User: Here is the target, a probable acetyltransferase from Bacillota: MIKQLVDPTDIRWPQVFDIWLSANIDAHKFIDASYWKEAFPFVKEMLPQAIVYVYEENQEILGFVGLEENNIAGIFVKNNAQGKGIGKQMLKKIKGKYDKLSLSVYVENRRALNFYIKEGFEVVSELIDETGHLEKTMDWKKDSF

And here is the starting design, a 63-residue minibinder: MFDFFKPEDLPNMSPREAKRALRQSPNPFEVIKEILESMKSYDPETVRRYRRNIIYFLMRTSI

The two are predicted to dock like this:
Amino acid sequence: MIKQLVDPTDIRWPQVFDIWLSANIDAHKFIDASYWKEAFPFVKEMLPQAIVYVYEENQEILGFVGLEENNIAGIFVKNNAQGKGIGKQMLKKIKGKYDKLSLSVYVENRRALNFYIKEGFEVVSELIDETGHLEKTMDWKKDSF
Amino acid sequence: MFDFFKPEDLPNMSPREAKRALRQSPNPFEVIKEILESMKSYDPETVRRYRRNIIYFLMRTSI
Repeated sequence: MIKQLVDPTDIRWPQVFDIWLSANIDAHKFIDASYWKEAFPFVKEMLPQAIVYVYEENQEILGFVGLEENNIAGIFVKNNAQGKGIGKQMLKKIKGKYDKLSLSVYVENRRALNFYIKEGFEVVSELIDETGHLEKTMDWKKDSF
Repeated sequence: MFDFFKPEDLPNMSPREAKRALRQSPNPFEVIKEILESMKSYDPETVRRYRRNIIYFLMRTSI
């Protein structure tokens, strides 16, 4: 159900790429879609080189998480599969593999921000990026007690 | 094009530092394009550090 997509020539990569684009456009309507479309060619080139775990049902990818070391580059759920706990399931698997995690999220993406707060992430910094929008960096640490 | 930081410094930055540097560039996608072409000649560890920082910049979380 959740597994790593390792082979950069895997035929399932186009599904991952499509989720990346559509999920970002839908979740970040405060940013022009052209920003995500400009980034897309680079994402298609770079993402197969990252650590990528996919949530798959019946040969369909419904979500994925991308990582570099302990940095969550993103957690993405297909628009028609949201609200089914897929993000939490993927994050639970990742929490089992790492003692600490870090990520960034736009404040205006209220759903994602609230999700990470519920999942035990804490805000550690913020910046306004090139899109003009406020982004928070959040950390999670496994309990040492 | 690279007036805001030296691209050769990127692999020595943390992902947070690299993200801030790229966010301050007027043309981050042009910077990334130049880096991707030049890093073919670098050692594997340097390539890994570039890739780590570029991927972290490119991706955004959305649930």

Where do they meet?

Advisor: The binder's third and fourth helices lie against a largely hydrophobic target surface around F42 and M46. Its second helix faces target strands near S104 and E135, and its tail, residues 60 to 63, reaches toward target I75 and Y116. All structures and binding effects here are a model's predictions, not measurements. The starting design is our first reference.

User: What does R16M/P28I/L36W do to binding strength?

Advisor: Predicted binding decreases. Methionine at 16 still touches target T137 but gives up arginine's hydrogen bond to S102 and salt bridge to D139. Position 28 loses a faint contact with target E130, and tryptophan at 36 trades target F42 for E45 while keeping M46. Any of these could contribute.

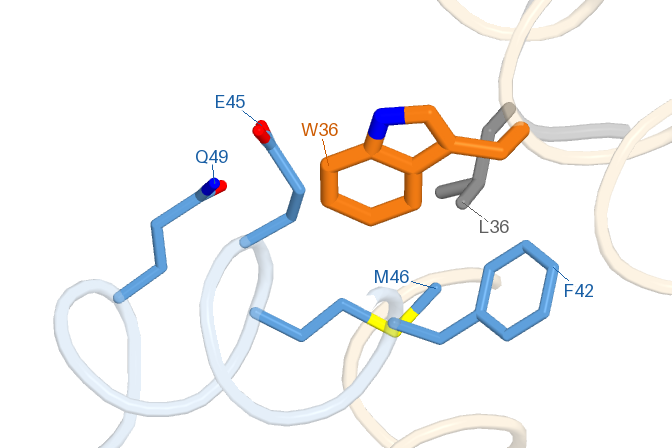
L36W beside target F42, E45 and M46, with the old side chain gray, the new one orange and target residues blue. These views use one predicted model apiece and draw its polar contacts as dashes; a bond that most other predictions lack is treated as absent in the text.

User: Would F29Y/R52P/R60W leave binding unaffected?

Advisor: No, it is predicted to drop, and the model cannot place this mutant reliably. In the reference, F29 rests against target F42 and its neighbors, R52 pairs with target E69, and R60 with D129, E130 and E135. Proline may disrupt the fourth helix, but the cause remains unresolved.

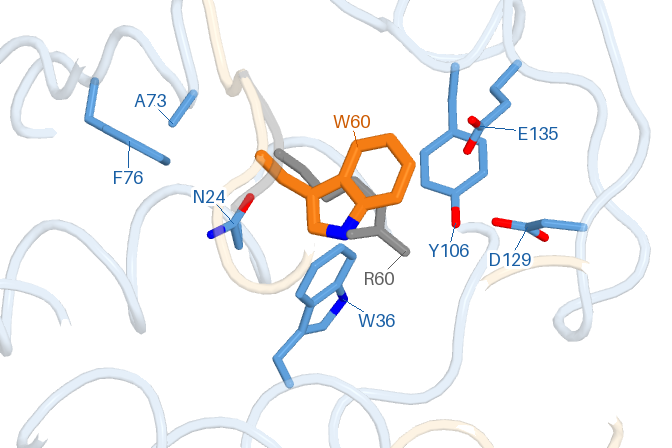
R60W with target W36, Y106, D129 and E135.

User: Is binding gained or reduced with F57L/I63V?

Advisor: Reduced, by prediction. Leucine at 57 lacks phenylalanine's contact with target E130. Valine at 63 keeps target I75 and F115 but no longer reaches A112. Both side chains shrink, so poorer filling of the interface is a plausible explanation.

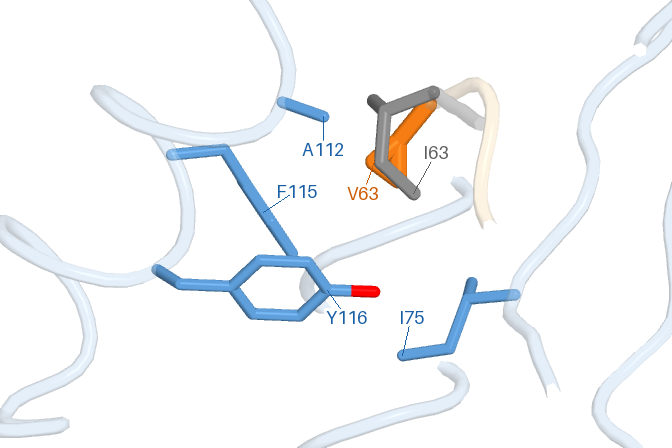
I63V with target I75, A112 and F115.

User: If we swap in T61Q, does the binder hold on any differently?

Advisor: Not really; the computed hold is about the same. Glutamine retains threonine's contacts with target V105 and Y116 and adds hydrogen bonds to the target backbone at I72, I75 and S104. These bring no clear benefit, perhaps because burying an amide costs bonds to water.

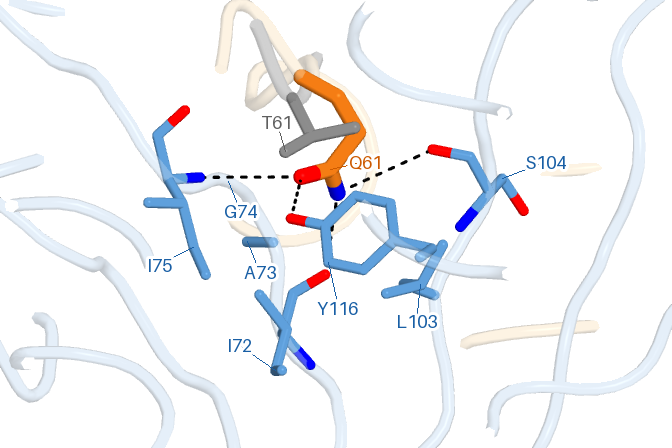
T61Q with target I72, I75, S104 and Y116.

User: Does P15E/K19M bind more tightly or more loosely than the reference?

Advisor: Neither; it is expected to bind about as well. Glutamate at 15 gains a hydrogen bond to target N71 but approaches the like-charged E69. Methionine at 19 leans on target S104, giving up lysine's hydrogen bond there and its salt bridge to E135. Gains and losses may cancel.

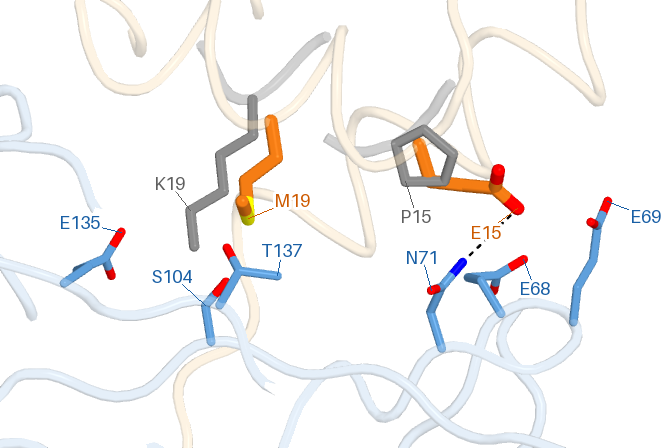
P15E and K19M with target E69, N71, S104 and E135.

User: Does P15G/I55V tend to improve or spoil binding?

Advisor: It seems to do neither in the model. Glycine at 15 loses target N71. Valine at 55 lets go of target E68 but keeps M46 and A50, which may be the contacts that matter, while binder R52 gains a salt bridge to E68.

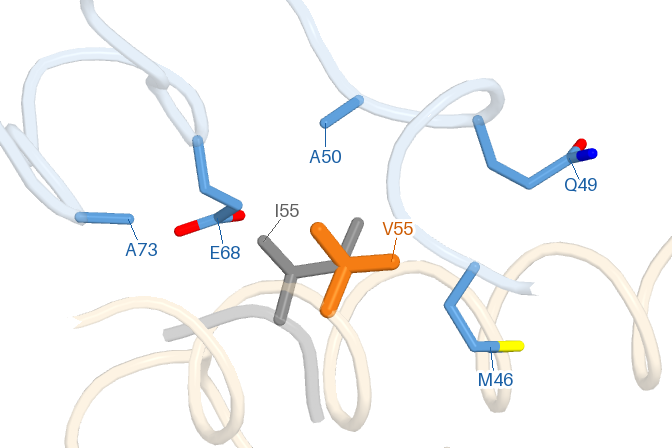
I55V with target M46, A50 and E68.

User: What is the impact of T61Y/I63Q?

Advisor: Computed binding strength falls. Tyrosine at 61 only brushes its surroundings and loses threonine's hydrogen bond to target Y116. Glutamine at 63 loses target I75 and puts a polar group beside the nonpolar A112 and F115. Either could be a poor fit.

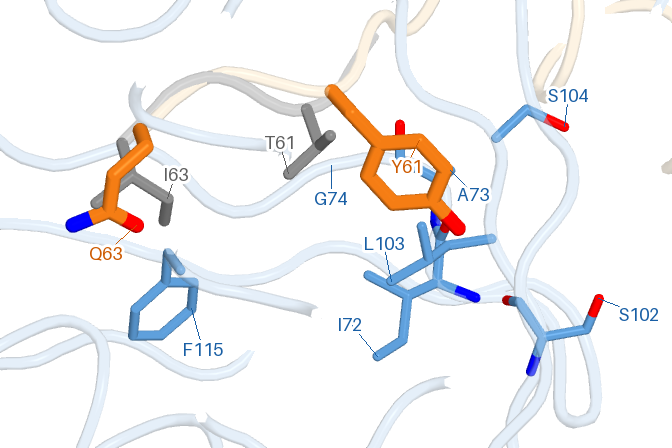
T61Y and I63Q with target I72, G74, S104 and F115.

User: Is it true that F29V leaves binding unaffected?

Advisor: No, the prediction is weaker binding. Phenylalanine spans target Y35, E38, A39 and F42, whereas valine reaches only F42. Binder I32 also loses F42. Since this mutation comes alone, it suggests that the broad ring is needed to cover this helical face.

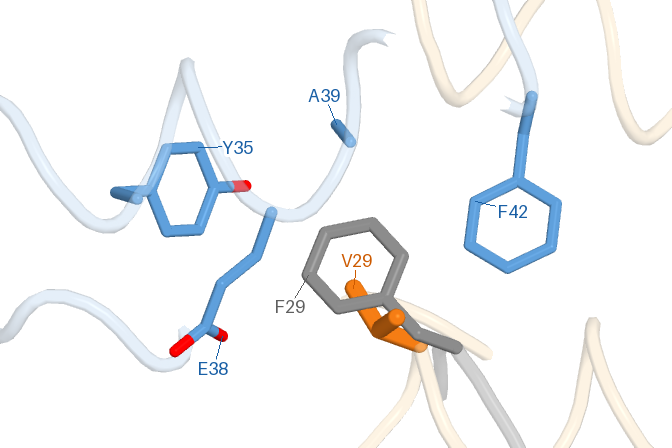
F29V with target Y35, E38, A39 and F42.

User: Do we gain or lose binding with R52Y/Y56F/I63F?

Advisor: We lose some, as modelled. Tyrosine at 52 replaces the salt bridge to target E69 with a hydrogen bond, and phenylalanine at 56 merely grazes target N71. Phenylalanine at 63 reaches further, adding target V77, G87 and R111, yet the mutant as a whole does not profit.

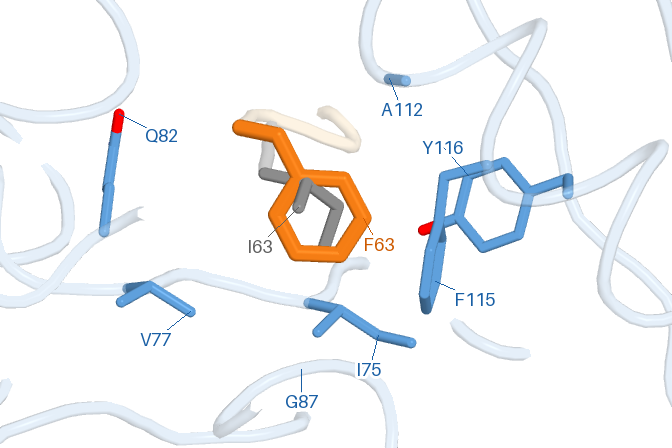
I63F with target I75, V77, G87 and F115.

User: Does P15H/I55H/F57N change the binder's hold?

Advisor: Yes, its predicted hold weakens. Histidine at 15 keeps target N71 and adds E68. Histidine at 55 hydrogen-bonds to E68 but loses target A50, and asparagine at 57 comes away from target E130. Making both helix positions more polar may be the cost.

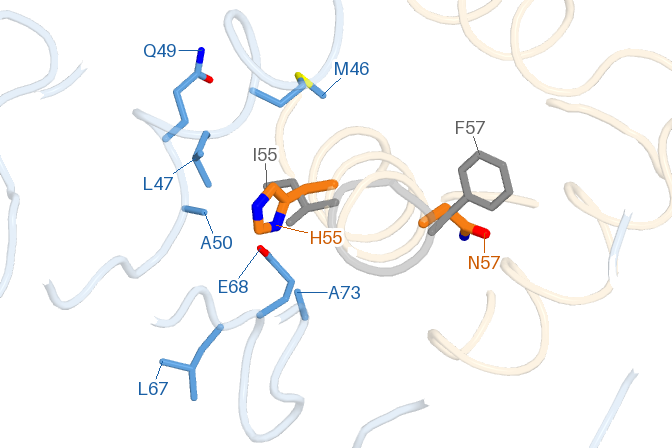
I55H and F57N with target M46, A50 and E68.

User: Is R60E tighter or looser than the reference?

Advisor: Neither; the two are predicted to be about equal. Arginine's salt bridges to target D129, E130 and E135 vanish, and glutamate sits near the like-charged E135. It still lies against target W36 and Y106 and gains a backbone hydrogen bond with A73. Those contacts may matter more than charge.

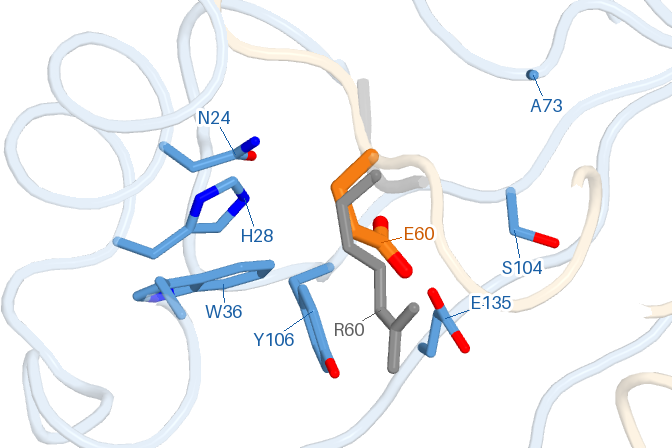
R60E with target W36, A73, Y106 and E135.

User: Does R16S/F29A improve binding or spoil it?

Advisor: It is predicted to spoil it badly, and no reliable binding arrangement emerges. Serine is much shorter than the arginine that reached target S102, T137 and D139, and alanine removes the ring covering target Y35 and F42. That fits the F29V result, though the blame cannot be divided.

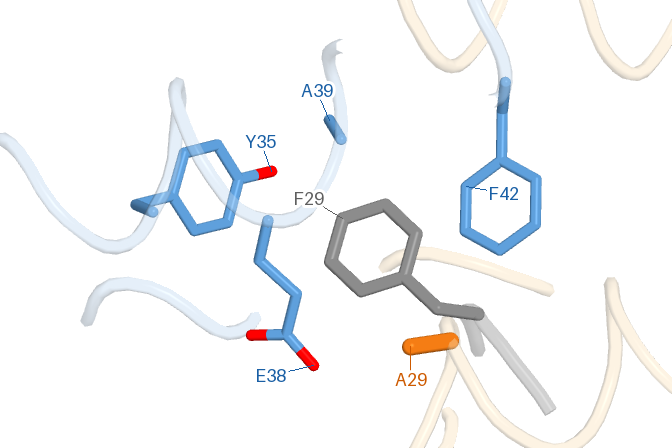
F29A with target Y35, E38, A39 and F42.

User: How does R23S/M59L affect binding strength?

Advisor: Predicted binding increases, and this mutant becomes the reference. Serine at 23 exchanges arginine's salt bridges to target D129, E130 and E135 for side-chain and backbone hydrogen bonds with E130. Leucine at 59 keeps target W20, L47 and A73 but loses F64 and F76. Binder I63 also gains target V77 and G87. Shorter, less flexible side chains may settle more readily, but neither mutation can be credited alone.

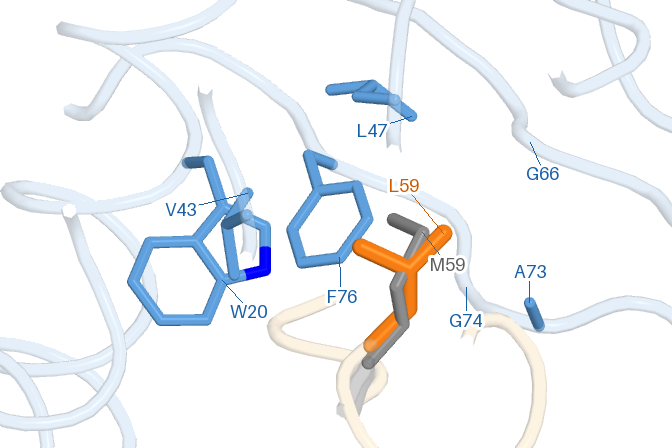
M59L with target W20, L47, A73 and F76.

User: Would binding stay the same with R20F?

Advisor: Yes, essentially, according to the model. Phenylalanine keeps arginine's contact with target L127 and drops its hydrogen bond to the backbone of E126. That bond apparently contributes little.

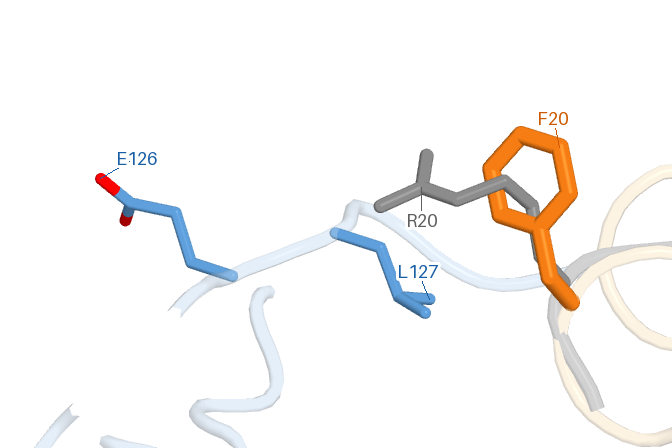
R20F with target E126 and L127.

User: Is binding gained or reduced with R16H?

Advisor: Gained, in the prediction, so R16H joins the reference. Histidine loses the salt bridge to target D139 but keeps the S102 hydrogen bond and T137 contact, adding a hydrogen bond to N71 and contact with S102 and L103. A compact polar ring seems to suit these strands better than a long charged chain.

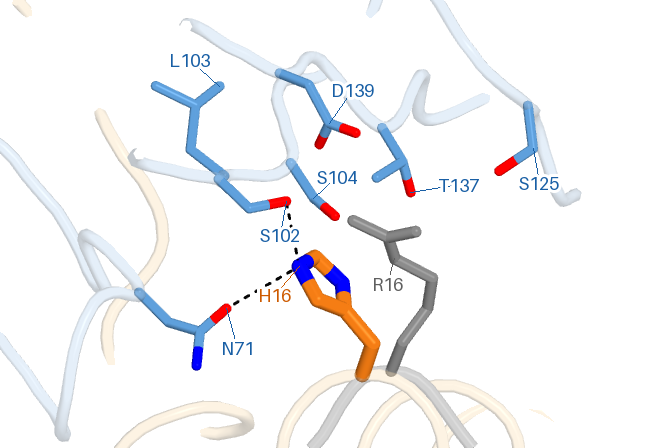
R16H with target N71, S102, L103, T137 and D139.

User: With R20E/R60K/T61Q swapped in, is the hold any different?

Advisor: Yes, it is expected to be stronger, and this becomes the reference. Glutamate at 20 hardly reaches target L127. Lysine at 60 keeps target W36, Y106, A73 and D129, loses the hydrogen bonds to Y35 and Y106, and switches a salt bridge from E130 to E135. Glutamine at 61 hydrogen-bonds to target Y116 and the backbone of I72, A73 and I75. T61Q alone was neutral in the starting design, so the gain may depend on its new companions.

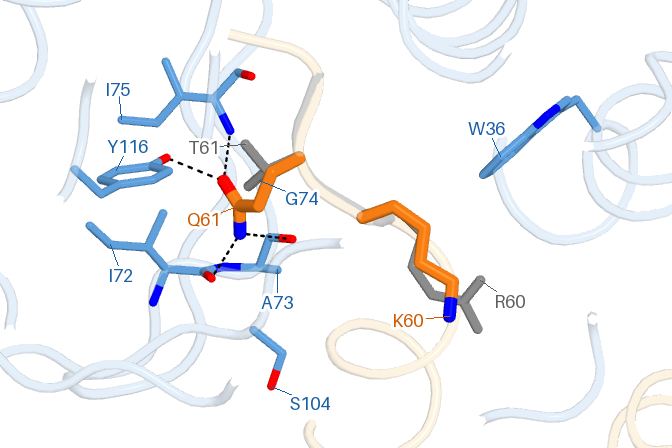
R60K and T61Q with target W36, I72, A73, I75 and Y116.

User: Does K60T/S62F bind more tightly or more loosely?

Advisor: Far more loosely, by prediction. Threonine at 60 loses the salt bridges to target D129 and E135 and the backbone bond with A73. Phenylalanine at 62 adds target A27 and Q82 but forfeits serine's side-chain bond to I75 and the backbone bond to N109. Since R60E was tolerated, disturbed seating of the tail seems likelier than lost charge alone.

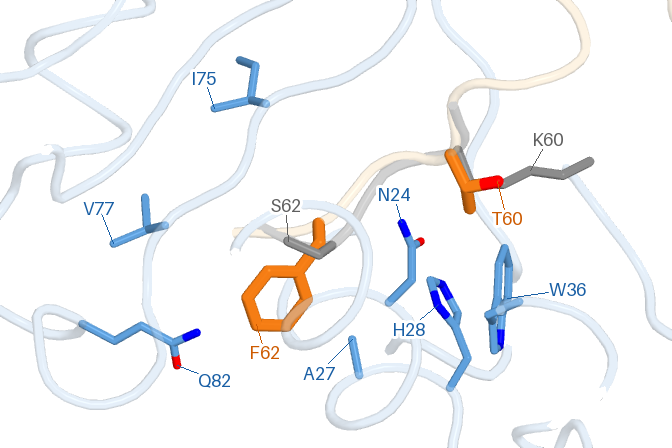
K60T and S62F with target A27, W36, I75 and Q82.

User: Does Y56W tend to help or hurt?

Advisor: It hurts computed binding. In the reference, tyrosine lies against target N71, I72 and A73 and hydrogen-bonds to the side chain and backbone of S104. Tryptophan adds target L103 but loses those bonds, and binder H16 loses its bond to target S102. The hydroxyl probably matters, and the larger ring may crowd its neighbors.

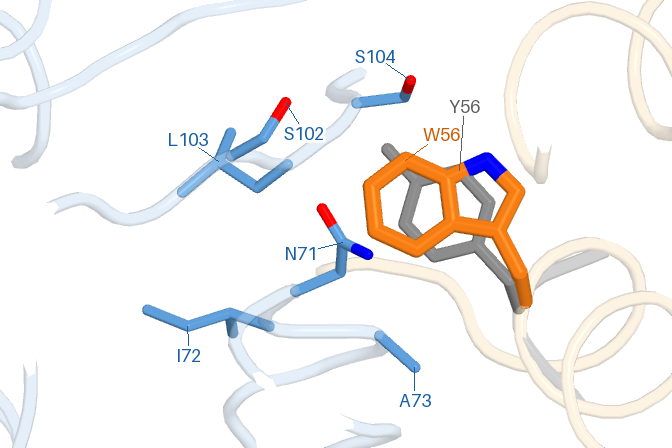
Y56W with target N71, I72, A73, L103 and S104.

User: Which design is best overall?

Advisor: The reference carrying R16H/R20E/R23S/M59L/R60K/T61Q. It is predicted to bind far better than the start, with a confidently modelled interface.

Its sequence is: MFDFFKPEDLPNMSPHEAKEALSQSPNPFEVIKEILESMKSYDPETVRRYRRNIIYFLLKQSI

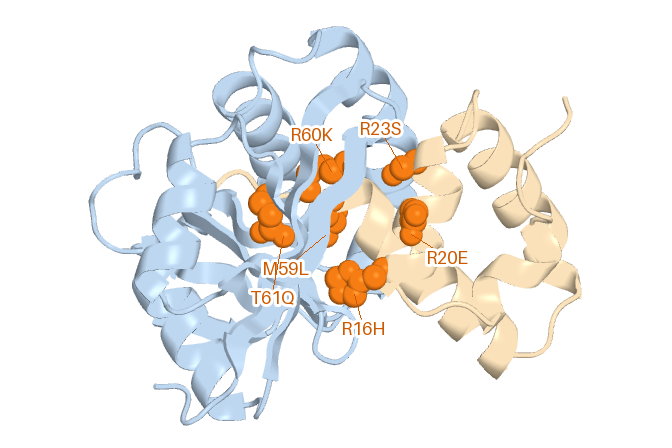
The final complex, with the target pale blue, the binder pale orange and side chains that differ from the start as orange spheres.

User: What does this target want from a binder?

Advisor: The predictions favor hydrophobic cover over target F42 and M46, supplied by binder F29, I32, L36, I54, I55 and L58, with L59 reaching target W20 and L47. Along the target strands they favor well-placed hydrogen bonds, from histidine at binder position 16 to target S102 and tyrosine at 56 to target S104. Single mutations support F29, H16 and Y56 most directly.

Evidence elsewhere comes mainly from combinations. It favors serine at 23, arginine at 52 facing target E69, and phenylalanine at 57. In the tail it favors a long side chain at 60 against target W36 and Y106, glutamine at 61 and serine at 62 bonding to the target backbone, and isoleucine at 63 beside target I75 and F115. Binder positions 15 and 20 look tolerant.

The predictions argue against shrinking F29, putting tryptophan at 56 and, less certainly, placing proline in the fourth helix or aromatic rings in the tail. Extra salt bridges or contacts do not by themselves mean better predicted binding.